User: The target is a bacterial addiction module antitoxin: MTKDEPSIVAVVVTSSFKRELKDLKKRYPSIRVDLEPTIKQLEAGETPGDQISGTGYTVYKVRISNRDAKRGKSGGYRVIYYICTPLKVLLVALYSKSDRSDIPADEVKELIQQANKELETENS

The starting antibody Fv, numbered sequentially along each chain, is: VH: QVQLVQSGAEVKKPGASVKVSCKGSGYTFTPHKTHWVRQAPGQRLEWIGEIHPFFEITRYNQKFKGRVTLTVDISASTAYMELSSLRSEDTAVYYCARGYQFNPALDIWGQGTLVTVSS VL: DVVMTQSPLSLPVTPGEPASISCRSSQSPPYPYLLKLLNWYLQKPGQSPQLLIYGLSNRASGVPDRFSGSGSGTDFTLKISRVEAEDVGVYYCMQLMQIPRTFGQGTKVEIK

Co-folded model of the target and the binder:
């Protein structure tokens, strides 16, 4: 079929996301494979998941199936991402539903503020 | 200083494989994609593919139909491109380039690796 | 594949005079994004390509302000306000809107 797929948005990994992924990979070795479709959607400019209100930012939470999760346990992943510009998206949080049920809007806001500081340091 | 250093020139016969290395230095490797681009004699630049070292997600120019494999060794800050089932038309200079994480710009290029395919 | 078409393919110039290189894409940039994902590269004789302009109009680090990029729709332009001898080489436009990424044919700039 078609080989021309959009890939126009930079998907930036924050320090918080990187730490969470390292920790989750110890339990769930297939996590990168599970994340891949969502990362490709973001690169194409799609905005999967549901918007989170109350942060003052354009931010989404997307649910991702966990192929390593044991039967009878909730283990799906949640990714929180922030649309910094139309061409730049920051991955600010990653967690398993088995570890926490949700993430409060004020915590999301803090993660975005931290991520923006990281961007300023890299650009200086 | 920020630089990409590629492995040396190679001479191959048709049907063989070649693996070119690209070592980055002077910068943090993991937030940047590595792109691979080739240039046959007298021809335009041709994009081969890219790899995101953190996710190890690859994207390929379909022209190569599964003949190309991109990999990374993060601990060595090195990207690799392997091209199999070589043909005479694959004779080219092969470049690696850093994809800048904030824009899809290829801002730093390796010195190039000449691959010659001849019988 | 997005086809990038450059014009002219050969551009002899006199030092101190302006130069202009056109690049046209076979497809419009994706919507709803307002930024054009077009880069310009210079390949000097015997060298690797070097980035000149990214994101349509942003000069890369160390690139003199005599280089400027612009465009809209499918039409893009690189301008050199005053050509210098060090500017000789082949200029390429590159689109990064789709996979595969594609380059123009190149424009050879040389001193006449």
């Amino acid at each position: 079929m078609t080989k021309d797929e959009p890939s126009i948005v930079a998907v930036v990994v924050t320090s918080s996301f990187k730490r969470e992924l390292k920790d989750l990979k110890k339990r769930y070795p297939s996590i990168r494979v599970d994340l891949e479709p969502t990362i490709k959607q973001l690169e194409a400019g799609e905005t999967p998941g549901d918007q989170i209100s109350g942060t003052g930012y354009t931010v989404y939470k997307v649910r991702i199936s966990n192929r390593d999760a044991k039967r009878g346990k909730s283990g799906g992943y949640r990714v929180i991402y922030y649309i910094c510009t139309p061409l730049k998206v920051l991955l600010v949080a990653l967690y398993s539903k088995s570890d926490r049920s949700d993430i409060p809007a004020d915590e999301v806001k803090e993660l975005i503020q931290q991520a923006n500081k990281e961007l300023e340091t890299e650009n200086s | 200083q920020v630089q990409l250093v590629q492995s040396g020139a190679e001479v191959k016969k048709p049907g063989a494989s070649v693996k070119v290395s690209c070592k980055g230095s002077g910068y943090t490797f993991t937030p940047h994609k590595t792109h691979w681009v080739r240039q046959a004699p007298g021809q335009r630049l041709e994009w081969i593919g890219e790899i995101h070292p953190f996710f190890e997600i690859t994207r390929y120019n379909q022209k190569f139909k599964g003949r190309v494999t991109l990999t990374v060794d993060i601990s060595a800050s090195t990207a690799y491109m392997e091209l199999s089932s070589l043909r005479s038309e694959d004779t080219a200079v092969y470049y690696c380039a850093r994809g800048y994480q904030f824009n899809p710009a290829l801002d730093i290029w390796g010195q190039g690796t000449l691959v010659t395919v001849s019988s | 594949d997005v086809v990038m078409t450059q014009s002219p393919l050969s551009l002899p110039v006199t030092p101190g005079e302006p130069a202009s290189i056109s690049c046209r894409s076979s497809q419009s940039p994706p919507y709803p994004y307002l930024l054009k994902l077009l880069n310009w590269y210079l390949q000097k004789p015997g060298q690797s390509p070097q980035l000149l302009i990214y994101g349509l109009s942003n000069r890369a680090s160390g690139v003199p302000d005599r280089f400027s990029g612009s465009g809209s729709g499918t039409d893009f332009t690189l301008k050199i306000s005053r050509v210098e001898a060090e500017d000789v080489g082949v200029y390429y436009c590159m689109q990064l809107m789709q996979i595969p990424r594609t380059f123009g044919q190149g424009t050879k700039v040389e001193i006449k």

All structures and binding changes here come from computational modelling rather than measurement.

Is predicted binding preserved, improved, or reduced following K to N at heavy-chain position 33?

Model: Greatly reduced, in the prediction. Heavy-chain K33 forms a salt bridge with target E43. Asparagine is shorter and uncharged, so losing that pairing is a plausible cause, but the variant cannot be placed reliably on the target and its contacts are unknown. The starting design remains the template.

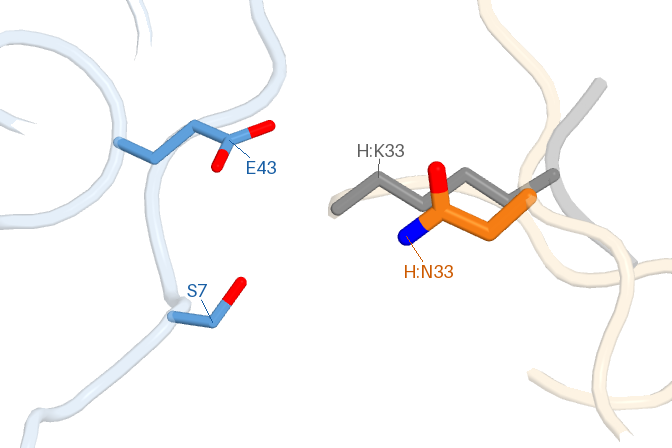
K to N at heavy-chain position 33, with the old side chain gray, the new one orange, and target S7 and E43 blue. These views use one predicted model apiece and draw its polar contacts as dashes; some don't hold up in repeat predictions, and the text doesn't count them.

User: Does the variant with P to L at light-chain position 30 show enhanced predicted affinity over the template?

Model: No, it is computed to be comparable. Neither proline nor leucine makes lasting contact with the target from this CDR-L1 position, which probably explains the indifference. The template keeps proline.

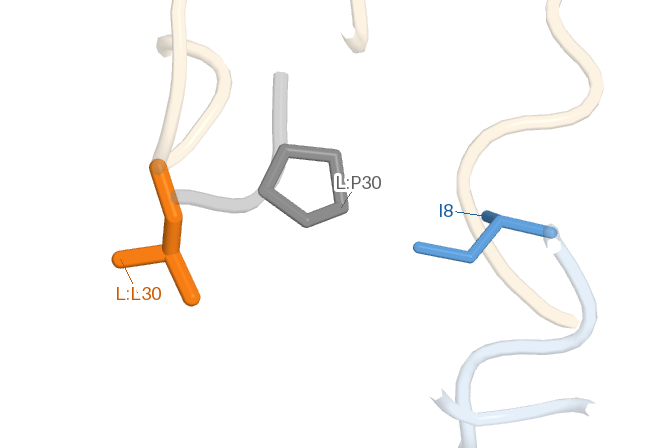
P to L at light-chain position 30, shown with target I8.

User: Does the variant with R to K at heavy-chain position 59 retain less predicted affinity than the template?

Model: Yes, it is predicted to retain far less. Heavy-chain R59, in CDR-H2, forms salt bridges with target E5 and E43 and rests against K40. The lysine variant has no dependable modelled placement. Positive charge alone seems insufficient, perhaps because arginine's broad guanidinium group can span acidic partners that lysine's amine cannot. Arginine stays.

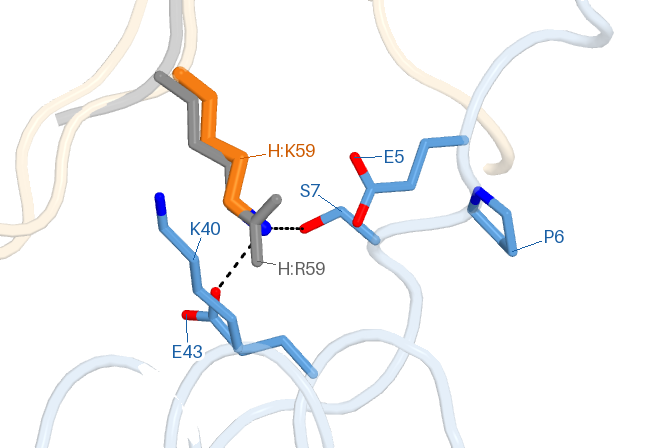
R to K at heavy-chain position 59, shown with target E5, K40 and E43.

User: What happens to predicted binding following F to K at heavy-chain position 102?

Model: It is expected to be preserved. Heavy-chain F102, in CDR-H3, lies against target V12, K88, L119, E122 and N123. Lysine still touches L119 and E122, and adds a salt bridge to E122 and hydrogen bonds to N123 and the L119 backbone. These polar bonds appear to offset the lost aromatic packing. The change is not carried forward.

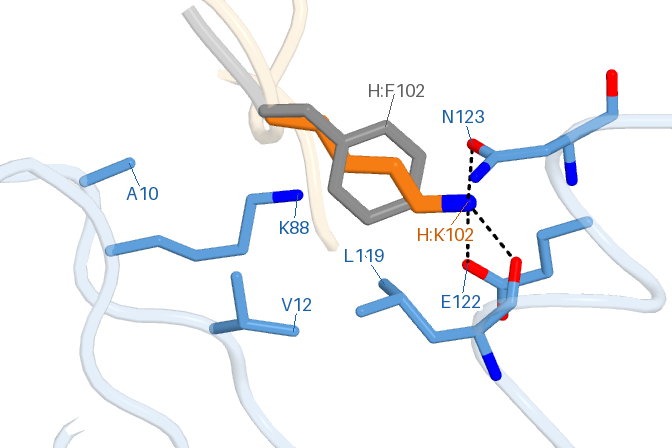
F to K at heavy-chain position 102, shown with target V12, K88, L119, E122 and N123.

User: Does Q to R at heavy-chain position 101 enhance predicted affinity over the template?

Model: Yes, modelled affinity is enhanced. The glutamine's hydrogen bond to target E122 becomes a salt bridge, and that charge pairing is the likely benefit. Elsewhere, heavy-chain F102 loses contact with target E122, while light-chain Q98 comes to rest on target D4. This variant becomes the template.

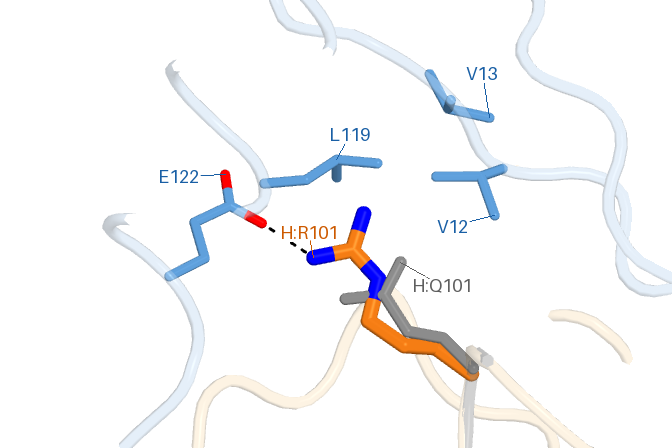
Q to R at heavy-chain position 101, shown with target V13 and E122.

User: With I to Y at light-chain position 99, does the antibody retain less predicted affinity?

Model: Yes, it is computed to retain less. Light-chain I99, in CDR-L3, makes backbone-to-backbone hydrogen bonds with target D4 and E5 and touches S7. Tyrosine keeps only the S7 contact. Light-chain R101 also loses its bond to the target S7 backbone, light-chain Q98 leaves target D4, and heavy-chain R59 leaves target S7. The bulky ring may push this target loop out of register. Isoleucine stays.

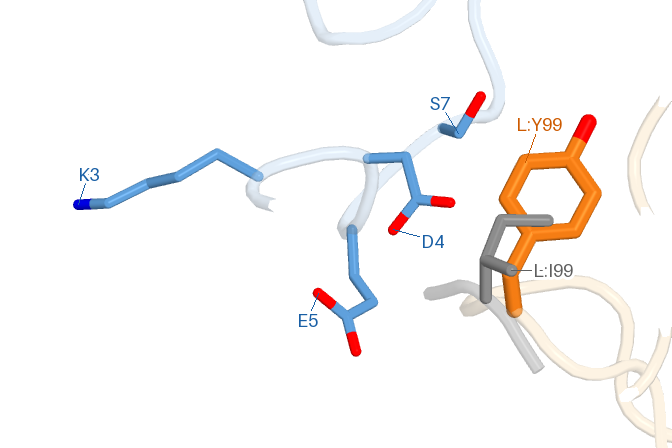
I to Y at light-chain position 99, shown with target D4, E5 and S7.

User: Is modelled binding preserved, improved, or reduced following R to Q at heavy-chain position 59?

Model: Predicted binding is reduced. Neutral glutamine gives up the salt bridges to target E5 and E43 and only grazes S7, K40 and E43. The effect seems to spread, as light-chain D1 and Q98 lose contacts with target D4, and light-chain I99 loses its backbone bond to target E5. The template is unchanged.

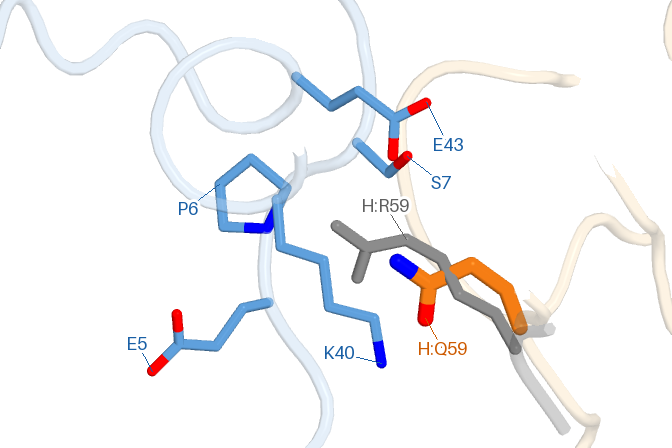
R to Q at heavy-chain position 59, shown with target E5, S7, K40 and E43.

User: Does the variant with I to R at light-chain position 99 show enhanced predicted affinity?

Model: No, computed affinity is sharply diminished. The arginine forms a salt bridge with target E43, but the backbone bonds to target D4 and E5 disappear. Target S7 also loses its packing with this position and with heavy-chain R59, and its backbone bond to light-chain R101. Heavy-chain R59 now sits near the similarly charged target K40. As with tyrosine, disturbing the target loop probably does the damage, and the change is dropped.

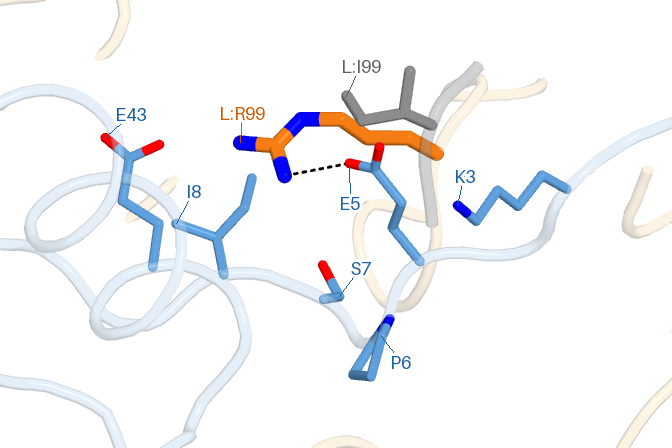
I to R at light-chain position 99, shown with target E5, S7 and E43.

User: Does R to A at heavy-chain position 59 leave less predicted affinity than the template has?

Model: Yes, it is expected to leave less. Alanine holds no stable contact with the target, so the salt bridges to E5 and E43 and the packing against S7 and K40 are gone. The contacts do not explain why removing the charge costs less than lysine does on the starting template. Arginine is kept.

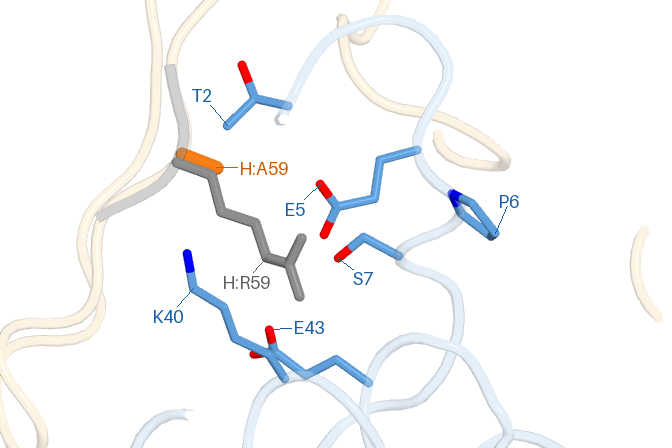
R to A at heavy-chain position 59, shown with target E5, S7, K40 and E43.

User: How does predicted binding respond to I to V at heavy-chain position 57?

Model: It is reduced in the model. Both side chains sit against E36, I39 and K40 on a target helix, so the contacts offer no clear explanation. Valine is one carbon smaller and may fill the space less snugly. The template keeps isoleucine.

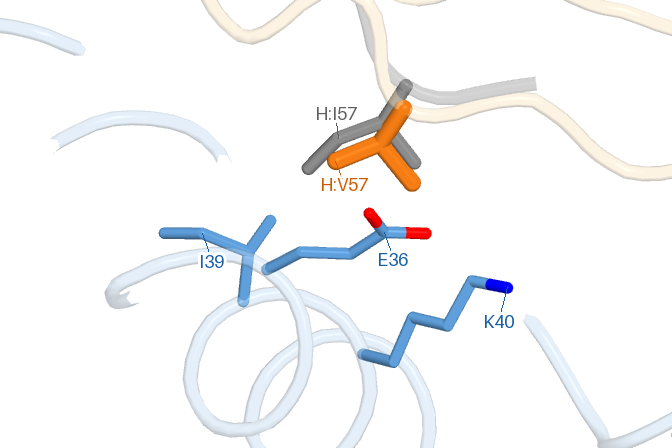
I to V at heavy-chain position 57, shown with target E36, I39 and K40.

User: Does the variant with P to Q at heavy-chain position 104 show enhanced predicted affinity over the template?

Model: Yes, it is predicted to be enhanced. This CDR-H3 proline has no persistent target contact, whereas glutamine hydrogen-bonds to the backbone of target I8 and leans on A10. Heavy-chain F102 also regains contact with target E122. The gain plausibly comes from an amide reaching backbone that proline leaves unengaged, though freeing the antibody loop could contribute. The change joins heavy-chain R101 in the template.

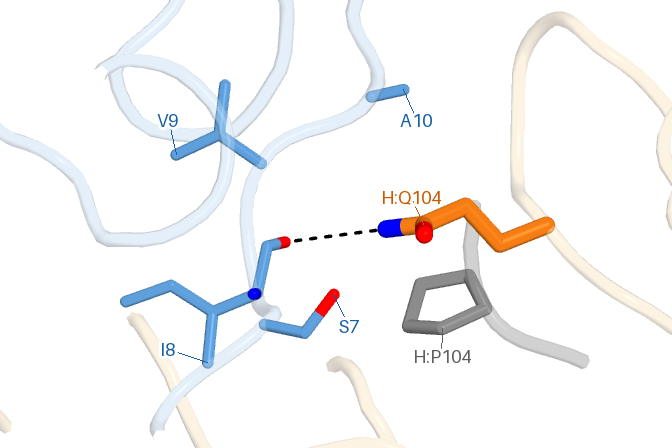
P to Q at heavy-chain position 104, shown with target I8 and A10.

User: Does the variant with H to Y at heavy-chain position 52 retain less predicted affinity than the template?

Model: No, it is computed to hold far more. Histidine merely brushes target V11, while tyrosine hydrogen-bonds to the backbone of that strand residue. Nearby, heavy-chain F55 gains contact with target L35. Tyrosine's longer reach probably brings its hydroxyl to the strand and helps seat CDR-H2 against the hydrophobic surface. This becomes the template.

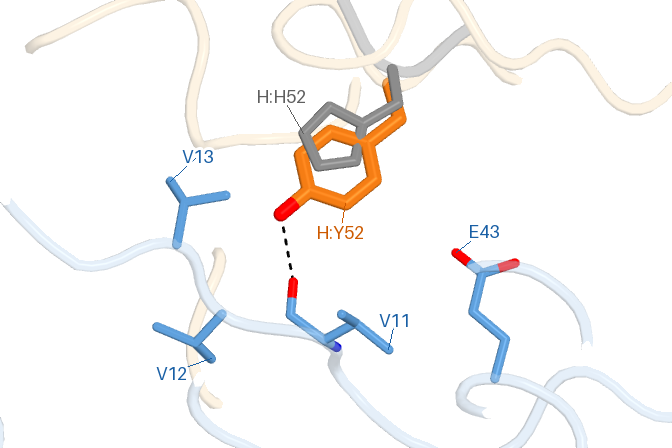
H to Y at heavy-chain position 52, shown with target V11, V12 and V13.

User: Is predicted binding preserved, improved, or reduced following I to Y at heavy-chain position 57?

Model: Preserved, according to the model. In the current template, isoleucine touches target E36 and I39. Tyrosine keeps those, extends to K40 and E43, and hydrogen-bonds to E43, while light-chain Y31 meets target I8. However, heavy-chain E50 ends up near target E43, and heavy-chain R59 near target K40. Repulsion between these like charges may cancel the gains. The template stays as it is.

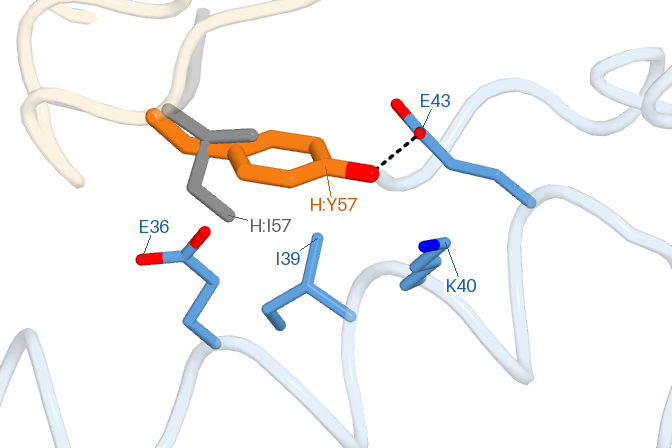
I to Y at heavy-chain position 57, shown with target E36, I39, K40 and E43.

User: Does R to N at heavy-chain position 101 enhance predicted affinity?

Model: No, modelled affinity is diminished. Heavy-chain R101 pairs with target E122 and, in this template, hydrogen-bonds to the target V13 backbone. Asparagine sustains neither contact, which suggests that this position benefits from both length and positive charge. Arginine remains.

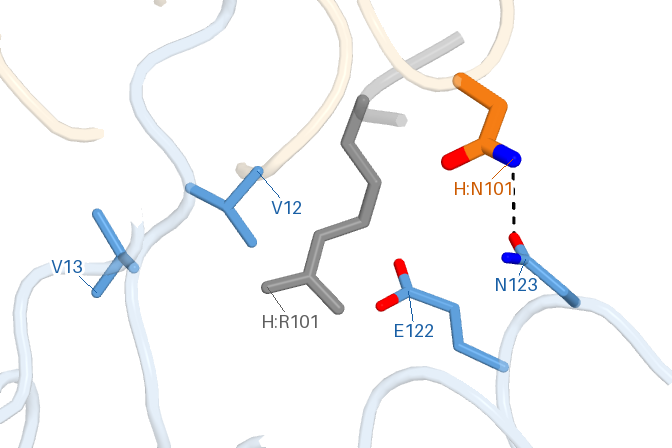
R to N at heavy-chain position 101, shown with target V13 and E122.

User: Which design ranks best overall?

Model: The best carries three heavy-chain changes: H to Y at position 52, Q to R at position 101, and P to Q at position 104. It is predicted to bind far better than the start, and its interface is modelled with confidence.

Its sequence is: VH: QVQLVQSGAEVKKPGASVKVSCKGSGYTFTPHKTHWVRQAPGQRLEWIGEIYPFFEITRYNQKFKGRVTLTVDISASTAYMELSSLRSEDTAVYYCARGYRFNQALDIWGQGTLVTVSS VL: DVVMTQSPLSLPVTPGEPASISCRSSQSPPYPYLLKLLNWYLQKPGQSPQLLIYGLSNRASGVPDRFSGSGSGTDFTLKISRVEAEDVGVYYCMQLMQIPRTFGQGTKVEIK

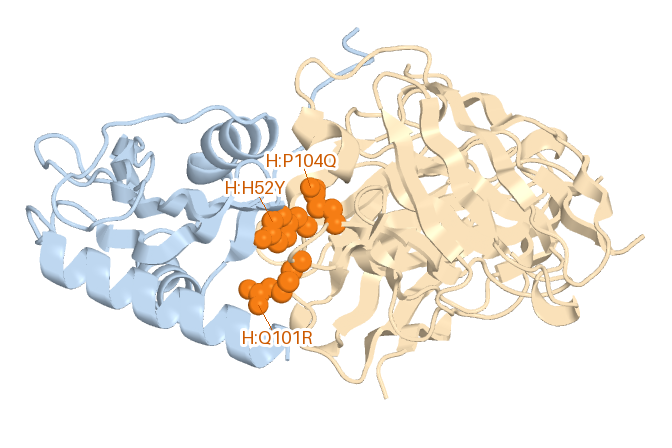
The whole final complex, with the target pale blue, the antibody pale orange, and side chains that differ from the start as orange spheres.

User: What does this target want from a binder?

Model: The predictions favor long, positive heavy-chain side chains facing the target's glutamates: K33 for target E43, R59 for target E5 and E43, and R101 for target E122. They also favor polar groups that reach the target's backbone, as heavy-chain Y52 does at target V11 and heavy-chain Q104 at target I8.

Aromatic heavy-chain F54 and F55 cover a hydrophobic patch including target V13, F17, L35 and I39, although no variant tests them. Light-chain I99 and R101 hold the target loop around E5 and S7, with isoleucine preferred at position 99. There is some latitude at heavy-chain position 102, which accepts phenylalanine or lysine, and at heavy-chain position 57, which accepts isoleucine or tyrosine.

The predictions argue against short, neutral residues at the salt bridges, lysine in place of heavy-chain R59, and shrinking heavy-chain I57. They also disfavor larger side chains at light-chain position 99, where even a new salt bridge does not appear to repay the lost backbone pairing.